# Designing a helical minibinder against a HigB family toxin

Target sequence: MTHIISYGSISAFIKKHPGSKTSLNTWYQLTSKNNFPNYNALKEIFPSADVVKNDKGVSLTVFNIHGNKYRLIAAIHYNRNKLYIREILTHDEYDKGKWKSN

Starting binder sequence: NKEKKEDLKELKGDKKWTKAEVKQARKDVREIIKNHRKDLRGGLKSFLKEIRAGKLSAKDIREEIEFTLISKKNFRKAVRSMRRTIRRKERQ

In silico complex, binder last:
Amino acid sequence: MTHIISYGSISAFIKKHPGSKTSLNTWYQLTSKNNFPNYNALKEIFPSADVVKNDKGVSLTVFNIHGNKYRLIAAIHYNRNKLYIREILTHDEYDKGKWKSN
Amino acid sequence: NKEKKEDLKELKGDKKWTKAEVKQARKDVREIIKNHRKDLRGGLKSFLKEIRAGKLSAKDIREEIEFTLISKKNFRKAVRSMRRTIRRKERQ
């Protein structure tokens, strides 16, 4: 089981973008029900997941939600089965790149 | 289509809310905050347990602090945005 911090971030985004509800809840269930010992195990469940670096050099994982409409940016501790949701963004917000300075 | 209908609502962005919808939105925000705080407390308890077990490196501890603080900061921004929207809809 992966501990996700937190569903509150998902609920907040769904409130602003109701069309994201089914896809974000599916992502949450798949992620929380699995253990990911490493990135390769994550890619088996989420083939479109990608690793990016922010401006501080922190490695973050980006998930595609509802096709390409939304991006979920997380920090992951594979050795601790913890995932920290940093931001959930529309495609346009992600492309603007402000998440990199976070 | 339900998905298409939801997309149109988001695109317009100017739908008026009833008084009942404003009241429900405030209740939803309170529940979102309550659940977020519960998750953070659970994360803290787990973190302290790992510290007592001696299983964390200095890097693990720095990352726990940084990742938790950034997630908390971004959540607070989302809450402020939701509250601004509710106040705007209440004034309509």

The target is a type II toxin-antitoxin system HigB family toxin from Pseudomonadota, and the binder has 92 residues. The site spans a helical stretch of the target (Gly8, Ala12, Lys15), a set of strands (Ala75, His77, Lys82, Tyr84, Arg86) and nearby loops (Ser6, His17, His66, Arg80). Binder helices 2 and 3 lie across the helical stretch and the strands, while helix 1 meets the rim near the target's His17 and His66.

All the structures and binding outcomes here are predicted by computation, and none has been measured. Each trial makes one substitution in the incumbent, the best binder so far, and is judged against it.

## Helix 3 and the helix 1 rim

The first trial is Thr68→Tyr in binder helix 3, where the threonine only grazes the target's Tyr84. The result is a predicted gain, and the variant becomes the incumbent. Tyr68 packs against Tyr84, probably because its ring spans a gap that threonine leaves open. Hydrogen bonds shift too: the binder's Gly43 backbone gains one to target Lys82, binder Glu64 replaces Glu63 as the partner of target His77, and binder Ser71 loses its bond to the target's Ile5 backbone.

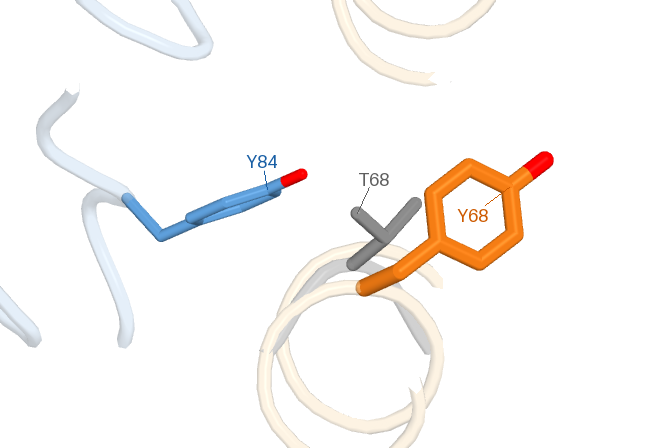
Thr68→Tyr beside target Tyr84, with the old side chain in gray, the new one in orange and target residues in blue. The close-ups each come from a single predicted structure, whose polar contacts are dashed; the text counts only contacts that most of the models share.

Lys2→Arg changes a helix 1 lysine that rests against the target's Thr22. Predicted binding stays about level, so the incumbent stands. The arginine finds no lasting partner, which suggests that the Thr22 contact is dispensable.

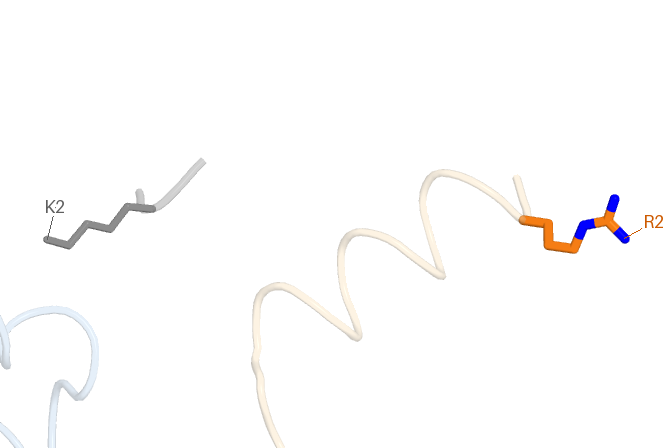
Lys2→Arg, with the old binder overlaid on the new pose and no target residue near enough to draw.

Phe67→Trp enlarges a helix 3 ring that lies on the target's Ala75, His77 and Tyr84. This brings a large predicted loss. Tryptophan keeps those partners and even adds target Ile76, so the contacts alone don't explain it. The double ring may be too bulky to sit comfortably on these strands.

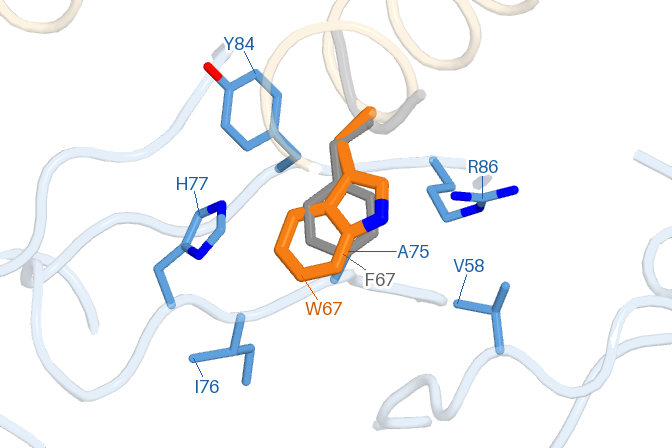
Phe67→Trp among target Val58, Ala75, Ile76, His77, Tyr84 and Arg86.

Further along helix 3, Met82→Asp replaces a side chain packed against the target's Ala12 and Lys15. The predicted loss is large. Aspartate only brushes target Ala12, Lys15 and Lys16, and the hydrogen bond from binder Gly43 to target Lys82 disappears. An acid might look attractive beside lysines, but no salt bridge forms. The patch seems to prefer nonpolar cover for the alanine and the lysines' hydrocarbon stems.

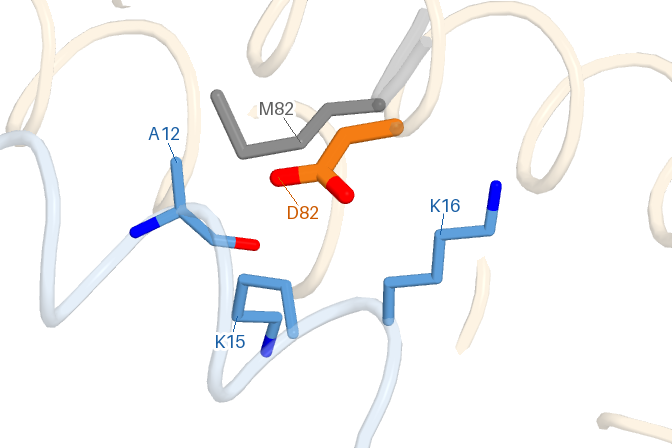
Met82→Asp beside target Ala12, Lys15 and Lys16.

Glu6→Arg reverses a charge in helix 1, where the glutamate touches the target's Gly19 and hydrogen-bonds to its Thr22. Neither a gain nor a loss is predicted, and the incumbent stays. Arginine holds no steady contact, so the glutamate's interactions probably add little, as is common where water competes for exposed hydrogen bonds.

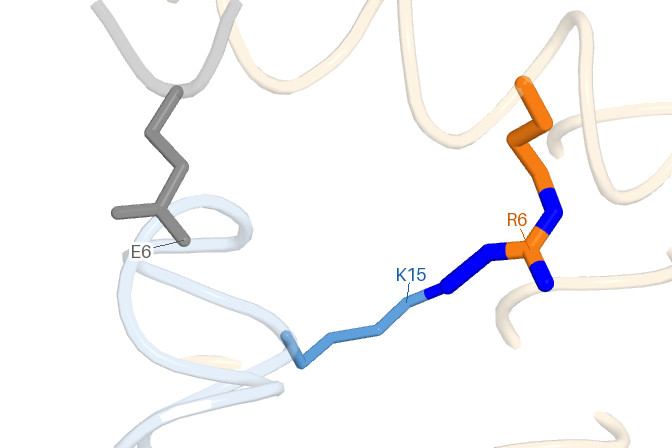
Glu6→Arg, with the old binder overlaid on the new pose and target Lys15 shown.

Phe67→His returns to the ring lying on target Ala75, His77 and Tyr84. The prediction comes out roughly even, and Phe67 is retained. Histidine still packs on Ala75 and Tyr84 and adds a hydrogen bond to target Arg86. It gives up the His77 packing, and the bonds from binder Gly43 to target Lys82 and binder Glu64 to target His77 also go. A compact ring apparently fits, with the new bond perhaps offsetting what is lost.

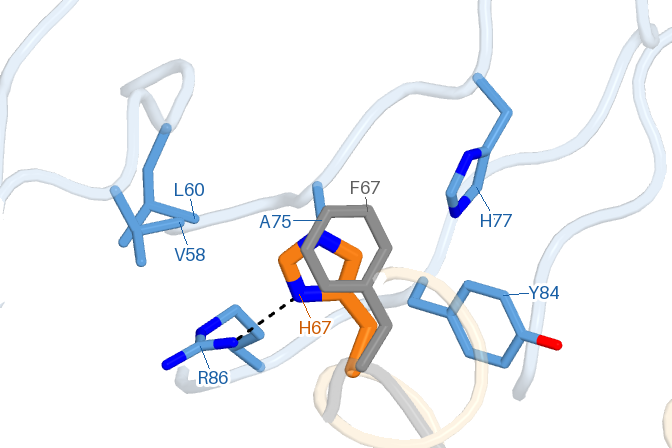
Phe67→His among target Val58, Leu60, Ala75, His77, Tyr84 and Arg86.

## Helix 2 and its neighbours

In helix 2, Ala25→Leu lengthens a residue that just reaches the target's Lys15. A predicted loss follows. Leucine makes no better contact with Lys15, so the extra bulk buys no packing. Why it should do harm is unclear from the contacts.

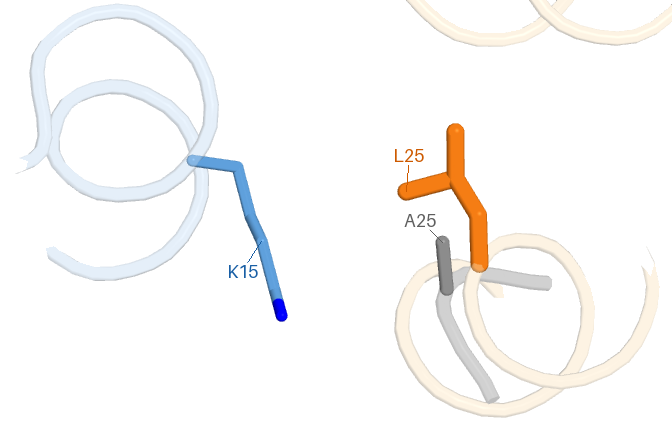
Ala25→Leu near target Lys15.

Glu66→Gln neutralizes a helix 3 acid that forms a salt bridge with the target's Arg86. The model predicts a loss. Glutamine has nearly the same shape but keeps no stable contact, which points to the negative charge as the useful feature.

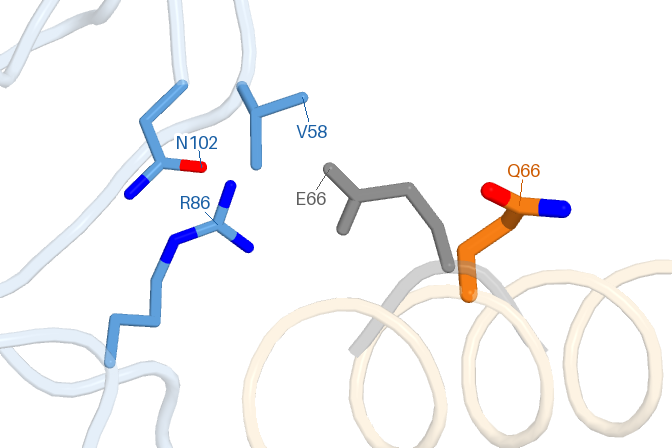
Glu66→Gln near target Val58, Arg86 and Asn102.

Asp39→Leu swaps a helix 2 residue that sits against the target's Ser6. Here the predicted loss is large, and the complex can no longer be placed with confidence. That leaves no reliable new contacts to read. Plausibly this polar spot suits a small polar side chain better than a branched hydrocarbon.

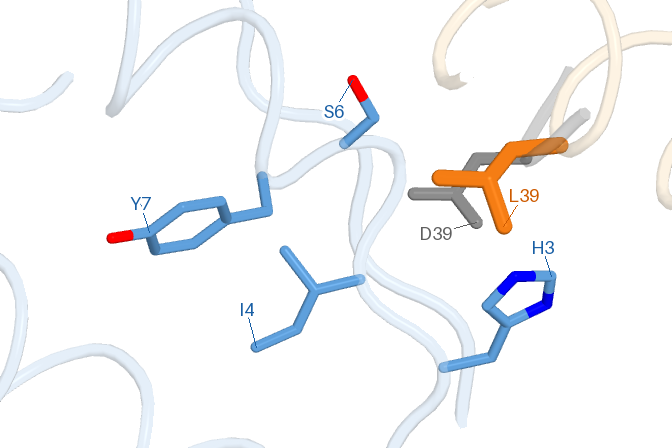
Asp39→Leu, overlaid on the earlier design's pose, with target His3, Ile4, Ser6 and Tyr7.

In the binder loop between helices 2 and 3, Leu56→Lys alters a residue that leans on the target's Arg80. This trial gives a large predicted loss. The binding arrangement becomes uncertain, so any explanation is tentative. Lysine would put a positive charge beside the arginine and remove a nonpolar surface that may also brace the loop.

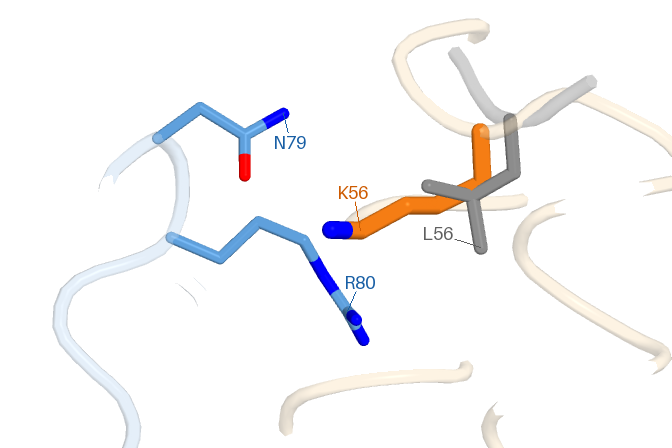
Leu56→Lys, overlaid on the earlier design's pose, with target Asn79 and Arg80.

Ile32→Leu moves the branch point of a helix 2 side chain that covers the target's Gly8 and Ser11. It registers as a predicted loss. Leucine touches target Ser11 and Ala12 but leaves Gly8. Glycine offers a shallow surface that a partner can approach closely, and isoleucine's shape probably matches it better.

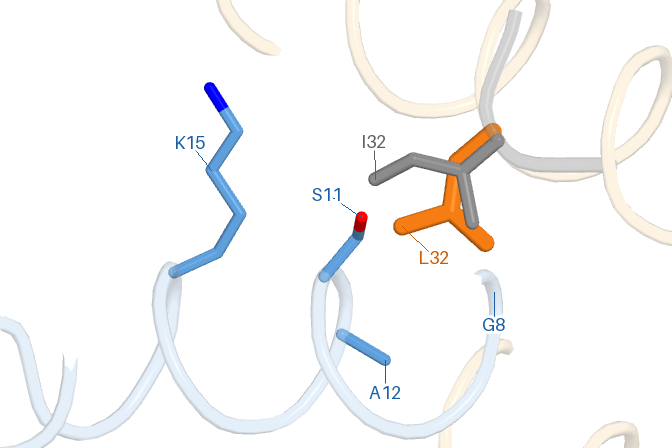
Ile32→Leu against target Gly8, Ser11, Ala12 and Lys15.

Phe47→Tyr adds a hydroxyl to a helix 2 ring that has only glancing contact with the target's Arg80 and Lys82. The outcome is a large predicted loss, with no trustworthy pose for the complex. Such light contact hardly accounts for that. Phe47 may instead support the binder's own helix packing, in surroundings that reject polar groups.

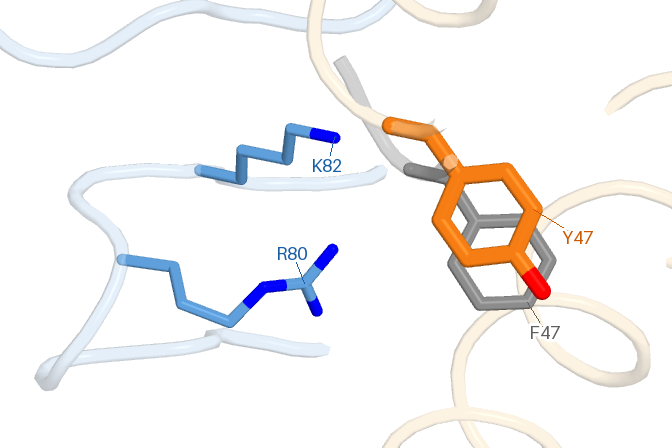
Phe47→Tyr near target Arg80 and Lys82.

Phe75→Tyr makes the same chemical change in helix 3, where the ring lies against the target's Gly8 and Ser9. A large loss is predicted. Tyrosine stays on Gly8 but no longer packs on Ser9. The fit may be too close for a hydroxyl, which needs both room and a hydrogen-bond partner.

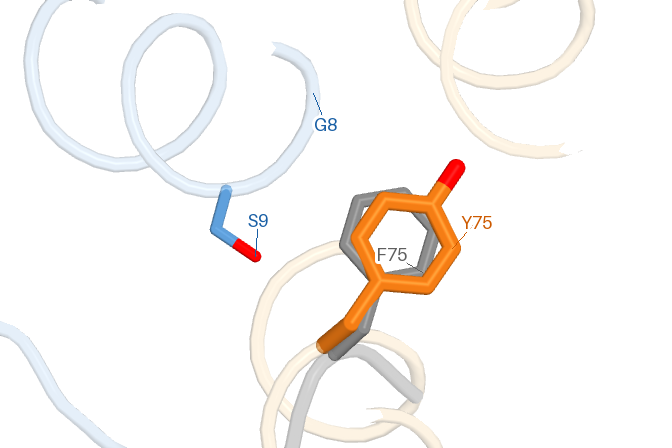
Phe75→Tyr against target Gly8 and Ser9.

## From the His17 rim across to the strands

Glu10→His changes a helix 1 residue that packs on the target's His17 and hydrogen-bonds to its Gly19 backbone. Predicted binding is essentially unchanged, and the substitution is not kept. Histidine makes no persistent target contact, while binder Ile32 picks up packing on target Ala12. As at binder positions 2 and 6, an individual rim contact appears expendable.

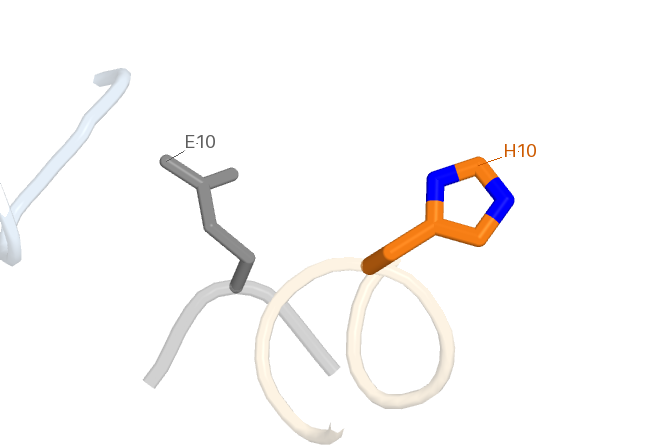
Glu10→His, with the old binder overlaid on the new pose and no target residue within drawing range.

Leu40→Tyr replaces a helix 2 side chain that packs on the target's Ile5. The variant shows a predicted loss. Tyrosine fails to settle on the target, so a matched pair of aliphatic side chains is broken. The longer, rigid ring probably cannot occupy the same space.

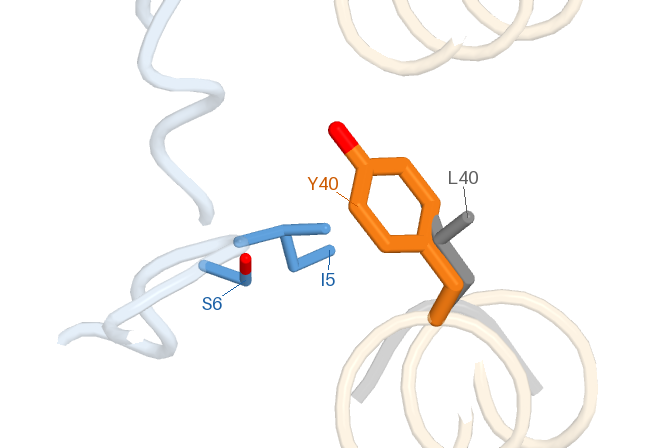
Leu40→Tyr near target Ile5 and Ser6.

Glu50→Asp shortens a helix 2 acid that is salt-bridged to the target's Arg80. The prediction hardly moves, leaving Glu50 in the incumbent. Aspartate keeps the bridge, presumably because the flexible arginine can accommodate either length.

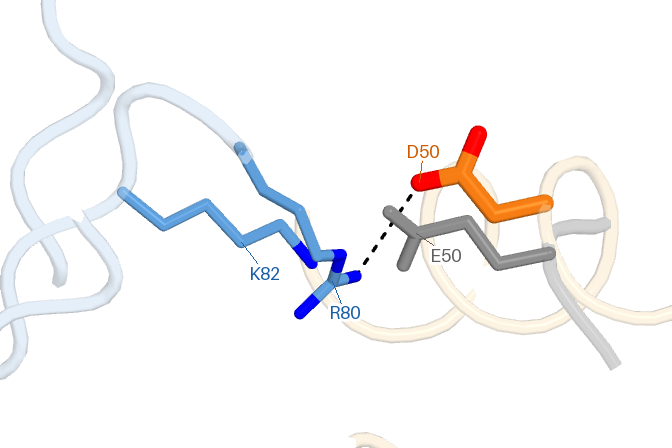
Glu50→Asp beside target Arg80 and Lys82.

Met82→Leu revisits the helix 3 methionine that packs on target Ala12 and Lys15. It yields a predicted gain and is carried forward alongside Tyr68 as the new incumbent. Leucine keeps those partners and extends the packing to target Lys16, while binder Ile32 gains contact with target Ala12. Together with the aspartate trial, this suggests a patch that rewards nonpolar cover. Leucine also favors helices and has less flexibility to lose on binding than methionine.

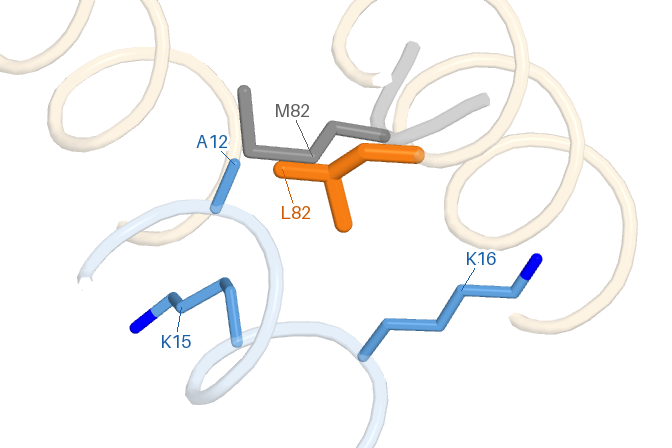
Met82→Leu beside target Ala12, Lys15 and Lys16.

Phe47→Lys puts a charge in place of the ring that skims target Arg80 and Lys82. The predicted loss is large. The binder adopts a different pose, in which Lys47 has no consistent target contact. Repulsion from those basic residues could contribute, but neutral tyrosine also fares badly, so a need for a nonpolar residue in the binder's own packing fits both trials better.

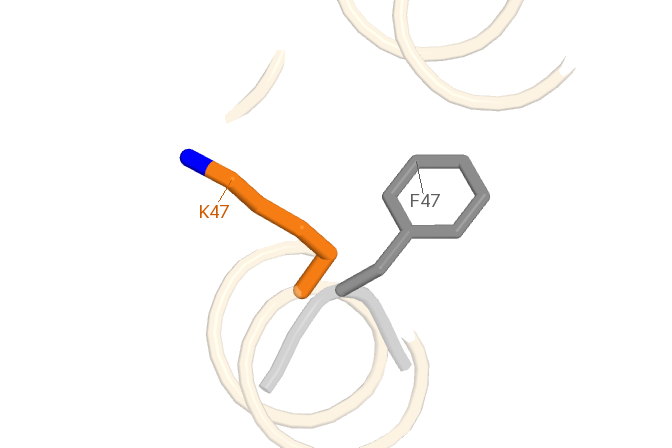
Phe47→Lys, with the old binder overlaid on the new pose and no target residue close enough to show.

Phe67→Glu trades the ring on target Ala75, His77 and Tyr84 for an acid. This is a predicted loss, and the incumbent holds. Glutamate touches Tyr84 and forms a salt bridge with target Arg86, but leaves Ala75 and His77. Elsewhere, binder Glu50 gains a bridge to target Lys82, and binder Asn74 a hydrogen bond to target Asn102. Binder Gly43 and Ser46 lose their bonds to target Lys82, and binder Glu6 comes off target His66. Taken with tryptophan and histidine, the result suggests that a single flat ring is worth more here than added charge pairing.

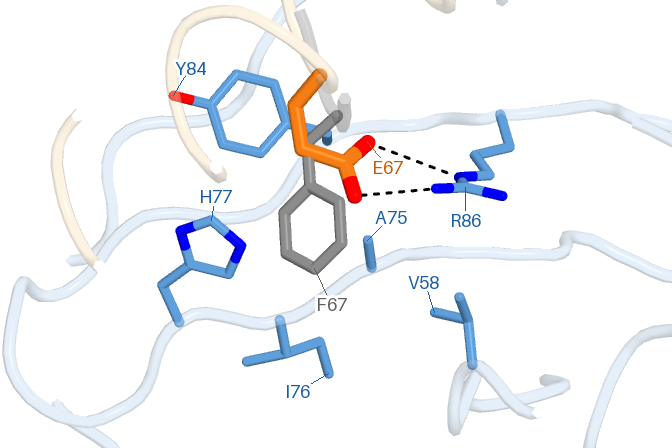
Phe67→Glu among target Val58, Ala75, Ile76, His77, Tyr84 and Arg86.

## The whole interface

The best design overall carries Thr68→Tyr/Met82→Leu. It shows a large predicted gain over the starting binder, and its interface is modelled with confidence.

Final binder sequence: NKEKKEDLKELKGDKKWTKAEVKQARKDVREIIKNHRKDLRGGLKSFLKEIRAGKLSAKDIREEIEFYLISKKNFRKAVRSLRRTIRRKERQ

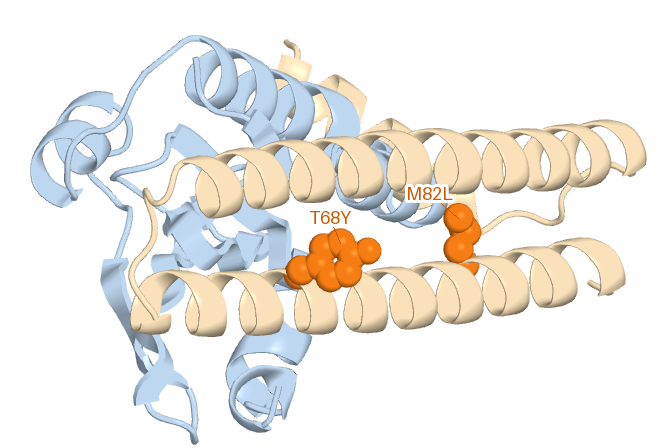
The final complex, with the target in pale blue, the binder in pale orange and the side chains that differ from the start as orange spheres.

The predictions favor closely fitted packing from helices 2 and 3. On the target's strands, that means tyrosine at binder position 68 against target Tyr84, phenylalanine or histidine at 67 over target Ala75 and Tyr84, and leucine at 40 on target Ile5. On the target's helical stretch, binder Ile32 and Phe75 cover Gly8, and binder Leu82 covers Ala12, Lys15 and Lys16.

Around that packing, they favor an acid at binder position 66 for target Arg86, and either acid at 50 serves for target Arg80. Binder Asp39, Phe47 and Leu56 are worth keeping, although the reasons are less certain. Positions 2, 6 and 10 in helix 1 each tolerate the change tried.

The predictions disfavor extra bulk at binder positions 25, 40 and 67, a hydroxyl on the ring at 47 or 75, a positive charge at 47 or 56, and an acid at 67 or 82. Even beside the target's lysines and arginines, they favor keeping well-fitted nonpolar packing over trading it for a complementary charge.